# Designing a minibinder for an EAL domain-containing protein

The target is an EAL domain-containing protein from Enterobacteriaceae.

Target sequence, possibly a single domain: MPAGILGSLVLLLLWLRIRQNYLSPKRKLQRALEKHQLFLYYQPIIDIKTEKCIGAEALLRWPGEQGQVMNPAEFIPLAEKEGMIEQVTDYVIDNVFRDLGAYLATHADRYVSINLSASDFHTSRLIARTNQKTEQHAVRPQQIKFLK

Starting minibinder: MELIHKKKVTVRKGDFIIVQLPPKGMPPLPAVLPADEDSDTVDVYFRGQPAAFDDDKPATVTFTYDGKDYSITFEVDSANDKTVDVDIDVYKNN

Here is the predicted structure of the unmutated complex.
């Protein structure tokens, strides 16, 4: 096989592999996290006795390429499969403090709940990151509640 | 300066709301609006820009997205002994 034809085939196969990696679901999620394309929706938590809002549940959302917003049930299995749960959880923690840190710092009786996957349990990394964020923002640790 | 989004919300005095402000073509941005118990004053918390507004004095916060500058203005439209009605206007500055 002439060397020019072999060289062209190698370049084509390399380009196809690069294109396939770019379109992969894992790479799409990585880019969405890096470009801050996921966002948090905050659902109010109401105290039934006082009927006042006492906190919020942080709900991660991923707007798809066609404007469809995906719930965690649609993309968390991908994150677990690809070993990306820690990155997703870090993203949520960072965004909670970016969004609500100043409010929580001045309102000690309010809290935010953050949902965890099974693979988040008992990680010292999660605890350390949360403690760093509460200290940086002057938020009391009990204002951040983790739920399964 | 171009108005790109308007929203009206009501907050109970002594309570708060979180408003997701969906600017065109970007992920929604949350603003926390706690209302004072005993006055028509409302605070706004938005990306480290604490401000307050009432029926005499509006508040404005800013953000940048994709190299463009935006402003969000908060203004009391009306209030009674239980609630405050807030007008929210989002402007593109460039």
């Amino acid at each position: 096989m002439p060397a020019g034809i072999l060289g062209s085939l190698v370049l084509l196969l390399l380009w196809l592999r690069i294109r396939q990696n770019y379109l992969s679901p894992k790479r799409k999620l990585q880019r969405a996290l890096e470009k801050h394309q996921l966002f948090l929706y905050y659902q109010p938590i109401i105290d039934i006795k006082t009927e006042k809002c006492i906190g919020a549940e942080a709900l991660l959302r991923w707007p798809g390429e066609q404007g469809q917003v995906m719930n965690p049930a649609e993309f968390i299995p991908l994150a677990e499969k690809e070993g990306m749960i820690e990155q997703v959880t870090d993203y949520v923690i960072d965004n909670v403090f970016r969004d609500l840190g100043a409010y929580l710092a001045t309102h000690a009786d309010r809290y935010v709940s953050i949902n965890l996957s099974a693979s988040d349990f008992h990680t010292s990394r999660l605890i350390a990151r949360t403690n760093q964020k509460t200290e940086q923002h002057a938020v009391r640790p009990q204002q951040i509640k983790f739920l399964k | 300066m171009e108005l790109i989004h308007k929203k009206k919300v009501t907050v109970r005095k002594g309570d708060f709301i979180i408003v997701q402000l969906p600017p065109k073509g970007m992920p929604p941005l949350p603003a926390v609006l706690p209302a004072d118990e005993d006055s028509d004053t409302v605070d706004v918390y938005f990306r480290g820009q604490p401000a307050a507004f009432d029926d005499d004095k509006p508040a404005t916060v800013t953000f940048t997205y994709d190299g463009k500058d935006y402003s969000i203005t908060f203004e009391v439209d009306s209030a009674n002994d239980k609630t405050v009605d807030v007008d929210i206007d989002v402007y593109k500055n460039n």

Every structure and binding change here is a computational prediction, not an experimental observation.

## 1. Q20→L

Binder Q20, in strand 2, hydrogen-bonds to the backbone of target L40 and rests against Y41. What is the predicted binding outcome of Q20→L?

Result: A large reduction. Leucine still meets target Y41 but cannot form the hydrogen bond, which probably explains the loss. Binder R47 also leaves target R98. The starting design remains the current lead.

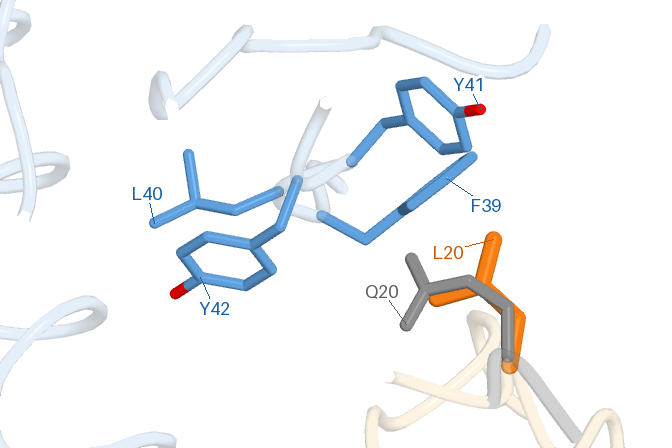
Q20→L, with the old side chain gray, the new one orange, and target F39, L40, Y41 and Y42 blue. Only one of the repeated predictions is pictured each time, with dashes for its possible hydrogen bonds; the text goes by what most predictions agree on, which may be fewer bonds.

## 2. P30→A

Binder P30, in strand 3, sits against target Y42 and D99. Does P30→A hurt binding?

Result: No, predicted binding is essentially unchanged. Alanine reaches the same residues, so the proline ring seems dispensable here. The current lead stays.

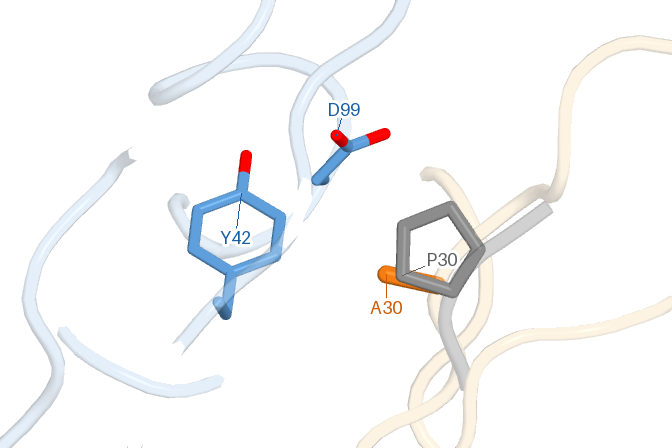
P30→A beside target Y42 and D99.

## 3. P28→I

Binder P28 lies in a loop against target F39. Is P28→I deleterious to binding?

Result: Yes, it is predicted to be deleterious. Isoleucine still touches target F39, but neighbouring binder P27 no longer does. Proline restricts the backbone and may hold this loop in a useful shape.

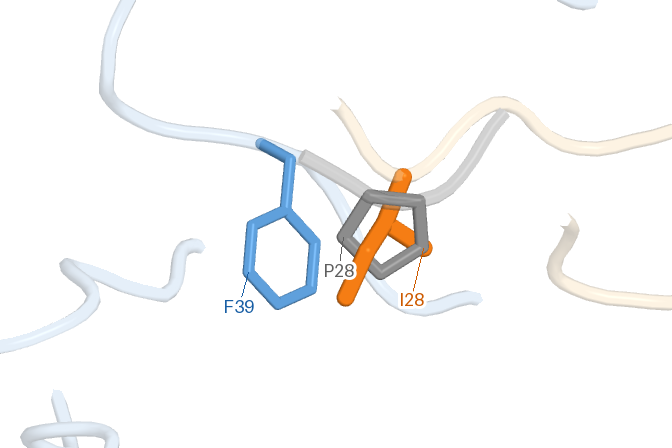
P28→I next to target F39.

## 4. M1→S and P30→A

Binder M1 has no steady target contact, while P30 touches target Y42 and D99. In which direction do M1→S and P30→A together push binding?

Result: Upward in the prediction, and this variant becomes the current lead. A30 keeps proline's partners, S1 makes no steady contact, and binder P27 loses target F39. Since P30→A alone is neutral, the gain seems to need M1→S, by itself or in combination. The contacts do not explain why.

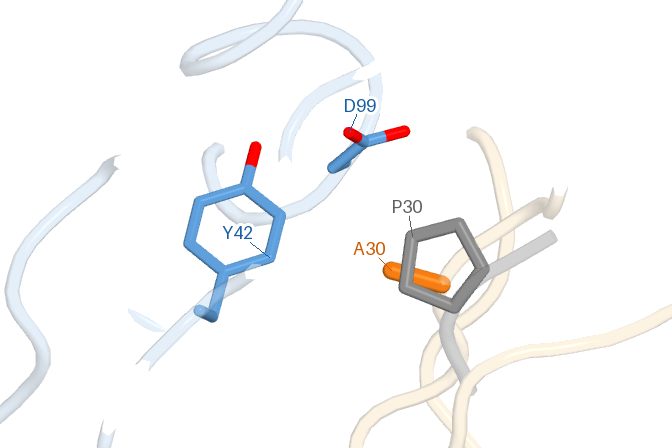
The P30→A mutation with target Y42 and D99.

## 5. K24→M and V32→F

Binder K24, in a loop, has no steady partner on the target; V32, in strand 3, meets target Y103. Do K24→M and V32→F raise, lower or preserve binding?

Result: They lower predicted binding sharply. F32 meets target Y42 and L100 instead. Contacts appear elsewhere, including a backbone hydrogen bond from binder G48 to target R98, but binder Q20 loses its bond to target L40, and binder A30 and R47 lose contacts too. The bulky ring may shift the interface, though neither mutation is tested alone.

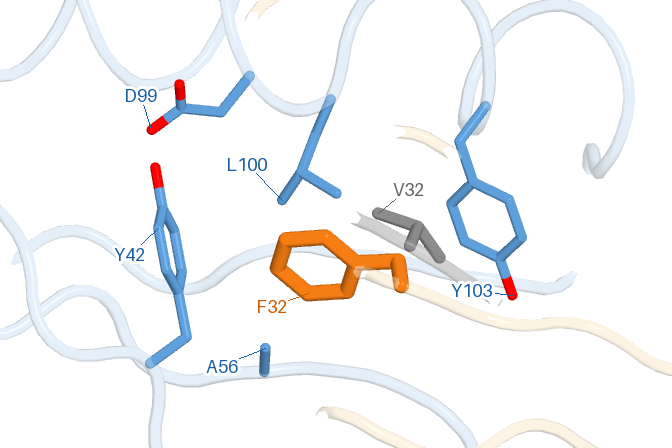
V32→F among target Y42, A56, D99, L100 and Y103.

## 6. F16→L and L29→H

Binder F16, in strand 2, nestles against target C53, Y103 and R110; binder L29, in strand 3, makes no steady contact. Does the variant with F16→L and L29→H outperform the current lead?

Result: No, it is predicted to underperform. H29 hydrogen-bonds to target R98, but L16 misses target R110, and binder A30 and R47 lose target D99 and R98, respectively. Losing the aromatic ring may outweigh the new bond, although either mutation could be responsible.

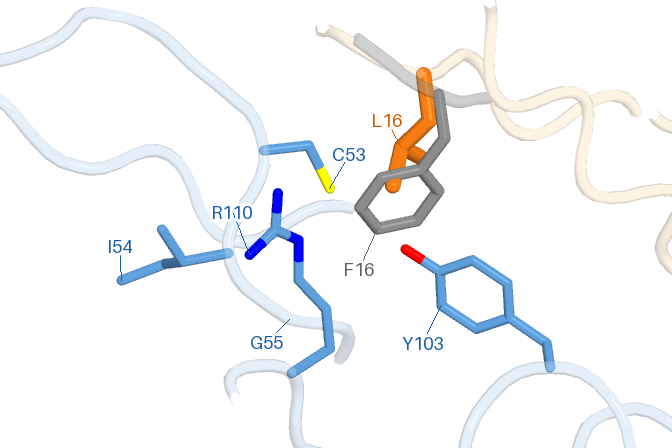
F16→L with target C53, I54, G55, Y103 and R110.

## 7. G14→A and L29→F

Binder G14, in strand 2, just grazes target K52, and binder L29 has no steady contact. What is the predicted outcome of G14→A with L29→F?

Result: A large reduction in binding, and the binder cannot be placed reliably on the target. Glycine may allow a backbone shape that alanine resists, but the added bulk at position 29 could also matter.

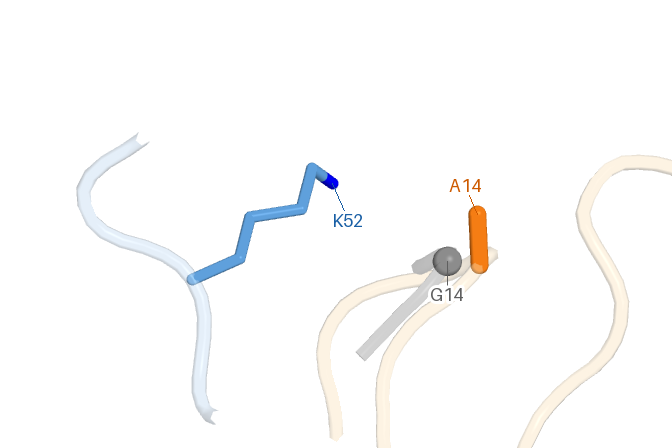
G14→A near target K52.

## 8. I17→S

Binder I17 sits in strand 2 without steadily touching the target. Does I17→S hurt binding?

Result: Yes, it hurts predicted binding badly. Serine makes no steady contact either, so the interface offers no explanation. Isoleucine is hydrophobic and favors strands, so it may support the binder's own fold.

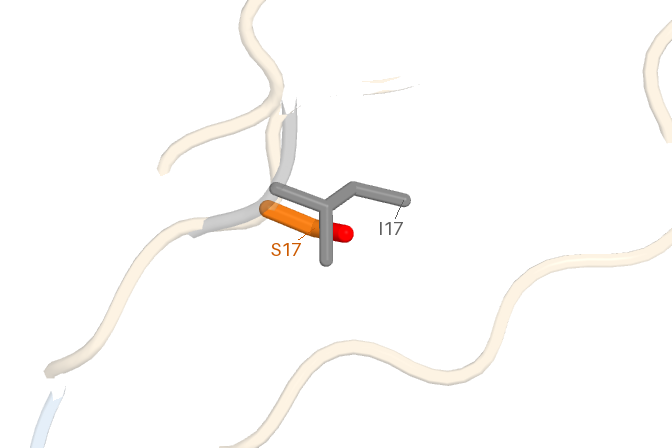
I17→S, with no target residue near enough to draw.

## 9. P22→Q

Binder P22 is a loop residue with no lasting target contact. Is P22→Q deleterious to binding?

Result: No, it is predicted to be advantageous, and it joins M1→S and P30→A in the current lead. Q22 has no steady contact itself, but binder F16 now also reaches target I54. A more flexible loop may let strand 2 settle more closely.

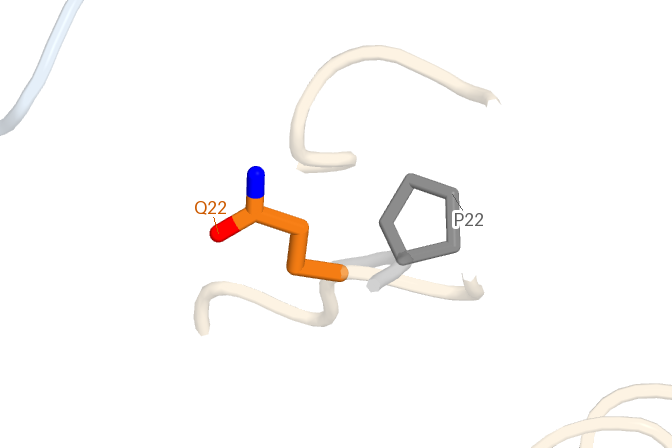
P22→Q, with no target residue within drawing range.

## 10. P28→L

In the current lead, loop residue P28 still leans on target F39. In which direction does P28→L push binding?

Result: Steeply downward, by prediction. Leucine touches both F39 and Y41 on the target, yet binder F16 loses target I54. As with isoleucine, a larger hydrophobic side chain seems unable to replace proline's control of the loop.

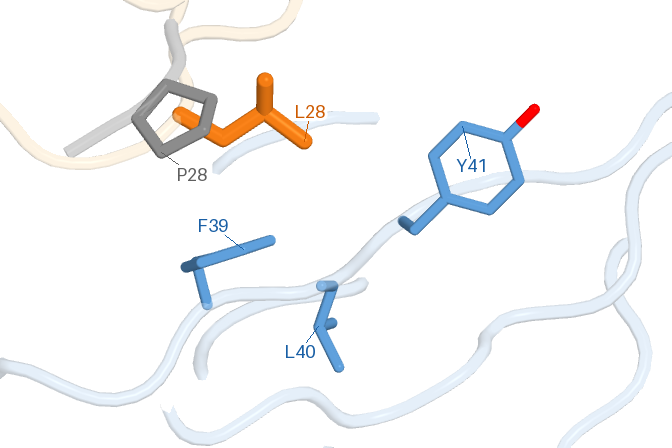
P28→L beside target F39, L40 and Y41.

## 11. P50→I

Binder P50 lies in a loop and has no steady target partner. Does P50→I raise, lower or preserve binding?

Result: It preserves predicted binding. Isoleucine only brushes target A102, probably too lightly to matter, and the mutation is not carried forward.

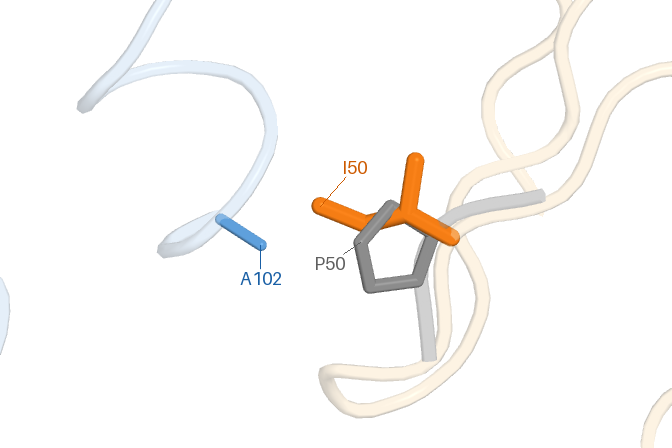
P50→I near target A102.

## 12. Q20→L and M26→I

Binder Q20 now hydrogen-bonds to the target backbone at L40 and Y42 and touches Y41; binder M26, in a loop, has no steady contact. Does the variant with Q20→L and M26→I outperform the current lead?

Result: No, its predicted binding is far weaker. L20 touches only target F39, and I26 finds no steady partner. Because Q20→L alone also does badly, the missing hydrogen bonds are the likely cause.

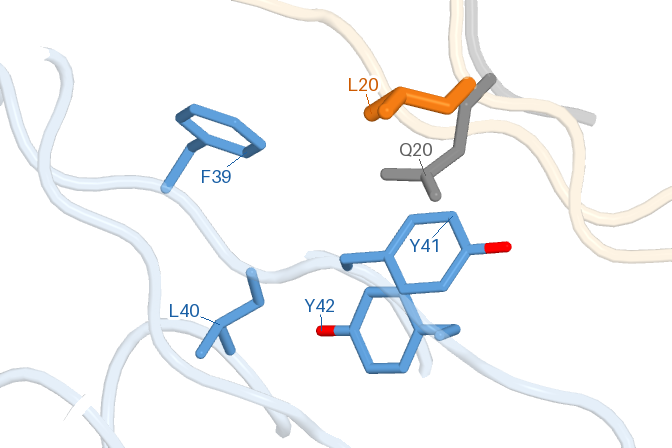
Q20→L alongside target F39, L40, Y41 and Y42.

## 13. Y45→Q and R47→K

Binder loop residue Y45 lies against target A102, Y103 and H107 and hydrogen-bonds to T106. Binder R47 touches target R98 despite their shared positive charge. What is the predicted outcome of Y45→Q with R47→K?

Result: A large reduction in binding, with no dependable bound arrangement. Lysine keeps the charge while glutamine gives up a broad ring, making Y45→Q the likelier cause, though this pair cannot settle it.

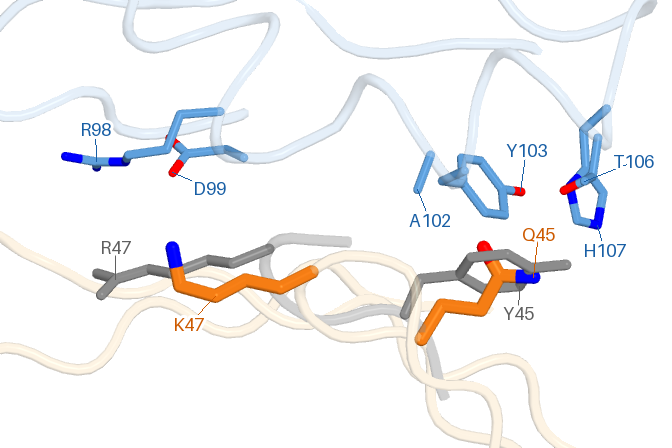
Y45→Q and R47→K with target R98, D99, A102, Y103, T106 and H107.

## 14. I18→D

Binder I18, in strand 2, presses against target Y42. Does I18→D hurt binding?

Result: Yes, predicted binding suffers greatly, and the binder's position becomes uncertain. Aspartate probably puts a charge where the target's aromatic ring suits a nonpolar neighbour, and it may also weaken the strand.

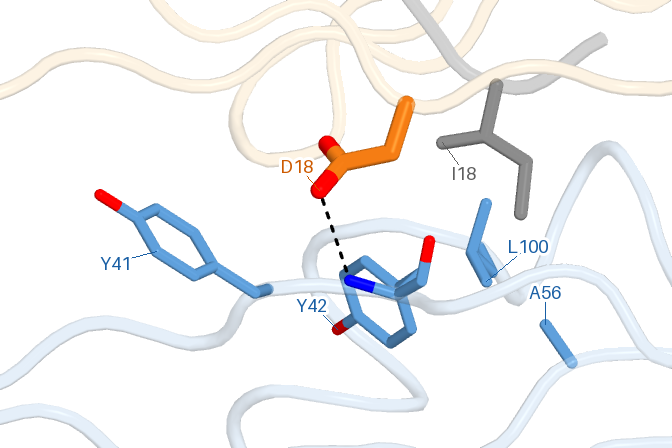
I18→D among target Y41, Y42, A56 and L100.

## 15. Y45→A

Binder Y45 spans target A102, Y103, T106 and H107, around the end of a helix. Is Y45→A deleterious to binding?

Result: Yes, strongly so in the prediction. Alanine retains only target Y103, the hydrogen bond to T106 disappears, and binder F16 loses target I54. This single mutation shows that the tyrosine matters, probably through both its ring and its hydroxyl.

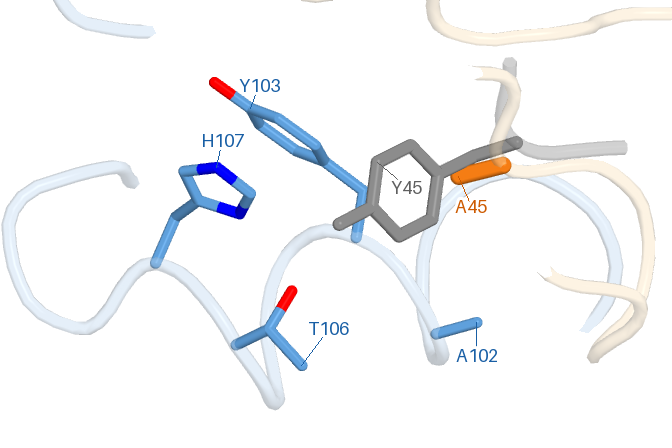
Y45→A facing target A102, Y103, T106 and H107.

## 16. Q20→W

Binder Q20 bonds to the backbone of target L40 and Y42 while resting on Y41. In which direction does Q20→W push binding?

Result: Far downward, as modelled. Tryptophan lies against target F39 and Y41 but makes neither hydrogen bond. As with leucine, hydrophobic contact appears to be a poor substitute for an amide that can both donate and accept.

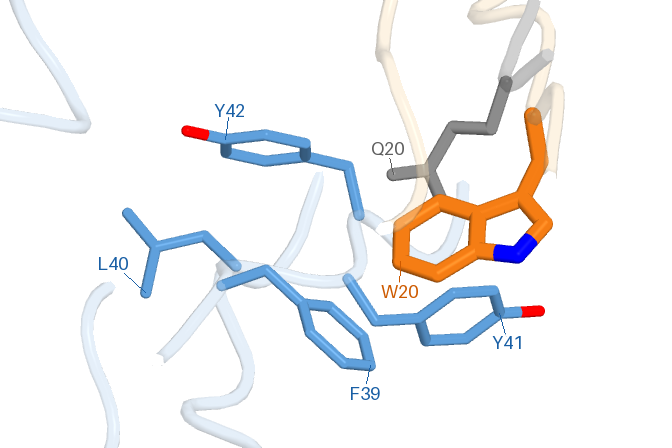
Q20→W with target F39, L40, Y41 and Y42.

## 17. F16→L and Y45→R

Binder F16 contacts target C53, I54, Y103 and R110, while binder Y45 covers target A102, Y103, T106 and H107. Do F16→L and Y45→R raise, lower or preserve binding?

Result: They greatly lower predicted binding. L16 keeps only target C53 and Y103, and R45 merely skims target A102 and T106. Binder R12 gains target E51, but binder P34 loses target Y103. Removing both rings probably loosens the packing around Y103, although their shares cannot be separated.

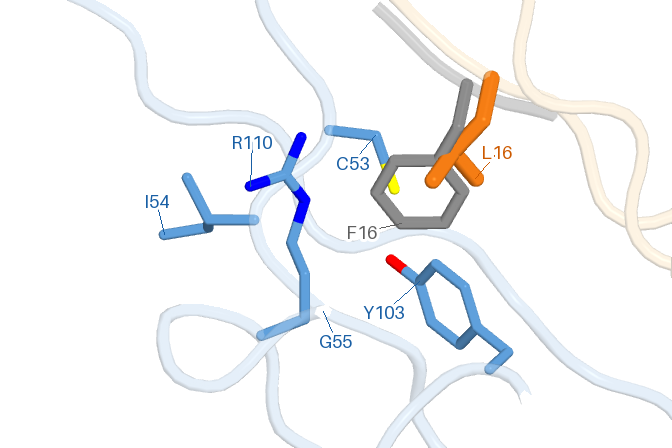
F16→L amid target C53, I54, G55, Y103 and R110.

## 18. G14→N and I18→Q

In strand 2, binder G14 lightly touches target K52, and binder I18 rests on target Y42. Does the variant with G14→N and I18→Q outperform the current lead?

Result: No, it is predicted to underperform by a wide margin, and no trustworthy complex emerges. A polar residue at 18 may again suit the site poorly, and position 14 may need glycine, but either could account for the loss.

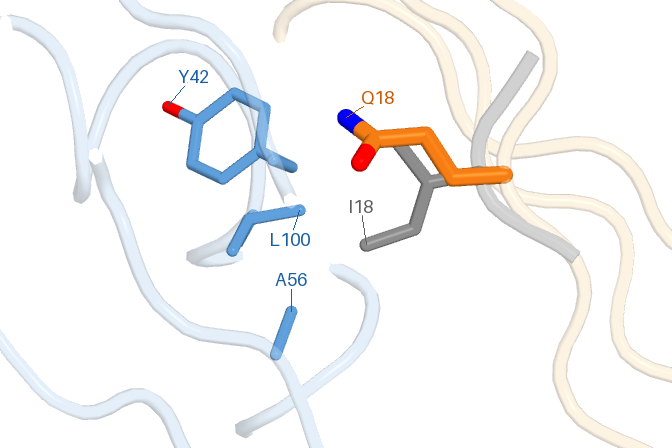
I18→Q, with the variant laid onto the earlier design's pose, near target Y42, A56 and L100.

## What this target wants from a binder

The best design overall is variant 9, carrying M1→S, P22→Q and P30→A. It is predicted to bind better than the start, with a confidently modelled interface.

Final sequence: SELIHKKKVTVRKGDFIIVQLQPKGMPPLAAVLPADEDSDTVDVYFRGQPAAFDDDKPATVTFTYDGKDYSITFEVDSANDKTVDVDIDVYKNN

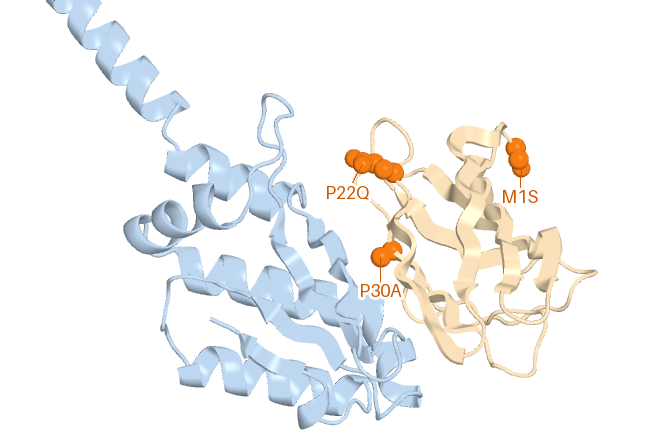
The final complex, with the target pale blue, the binder pale orange and side chains that differ from the start as orange spheres.

The predictions favor a binder whose strand 2 offers an aromatic F16 to target C53, I54, Y103 and R110, a nonpolar I18 to target Y42, and the amide of Q20 to the target backbone at L40 and Y42. They also favor tyrosine at binder position 45, covering the target's helix end and bonding to T106, and proline at 28 against target F39. Binder position 30 accepts alanine or proline, while compact V32 appears suited to target Y103. The evidence for F16 and V32 comes only from paired mutations.

Binder D15 bonds to the backbone of target C53, binder P34 meets target Y103, and binder E37 forms a salt bridge with target K52, but no variant tests these positions.

The predictions argue against trading Q20's hydrogen bonds for hydrophobic bulk, making I17 or I18 polar, replacing P28 or Y45 and, less certainly, adding a side chain at G14. The predicted gains come with changes at binder positions 1 and 22, which make no steady target contact and leave the main interface side chains in place.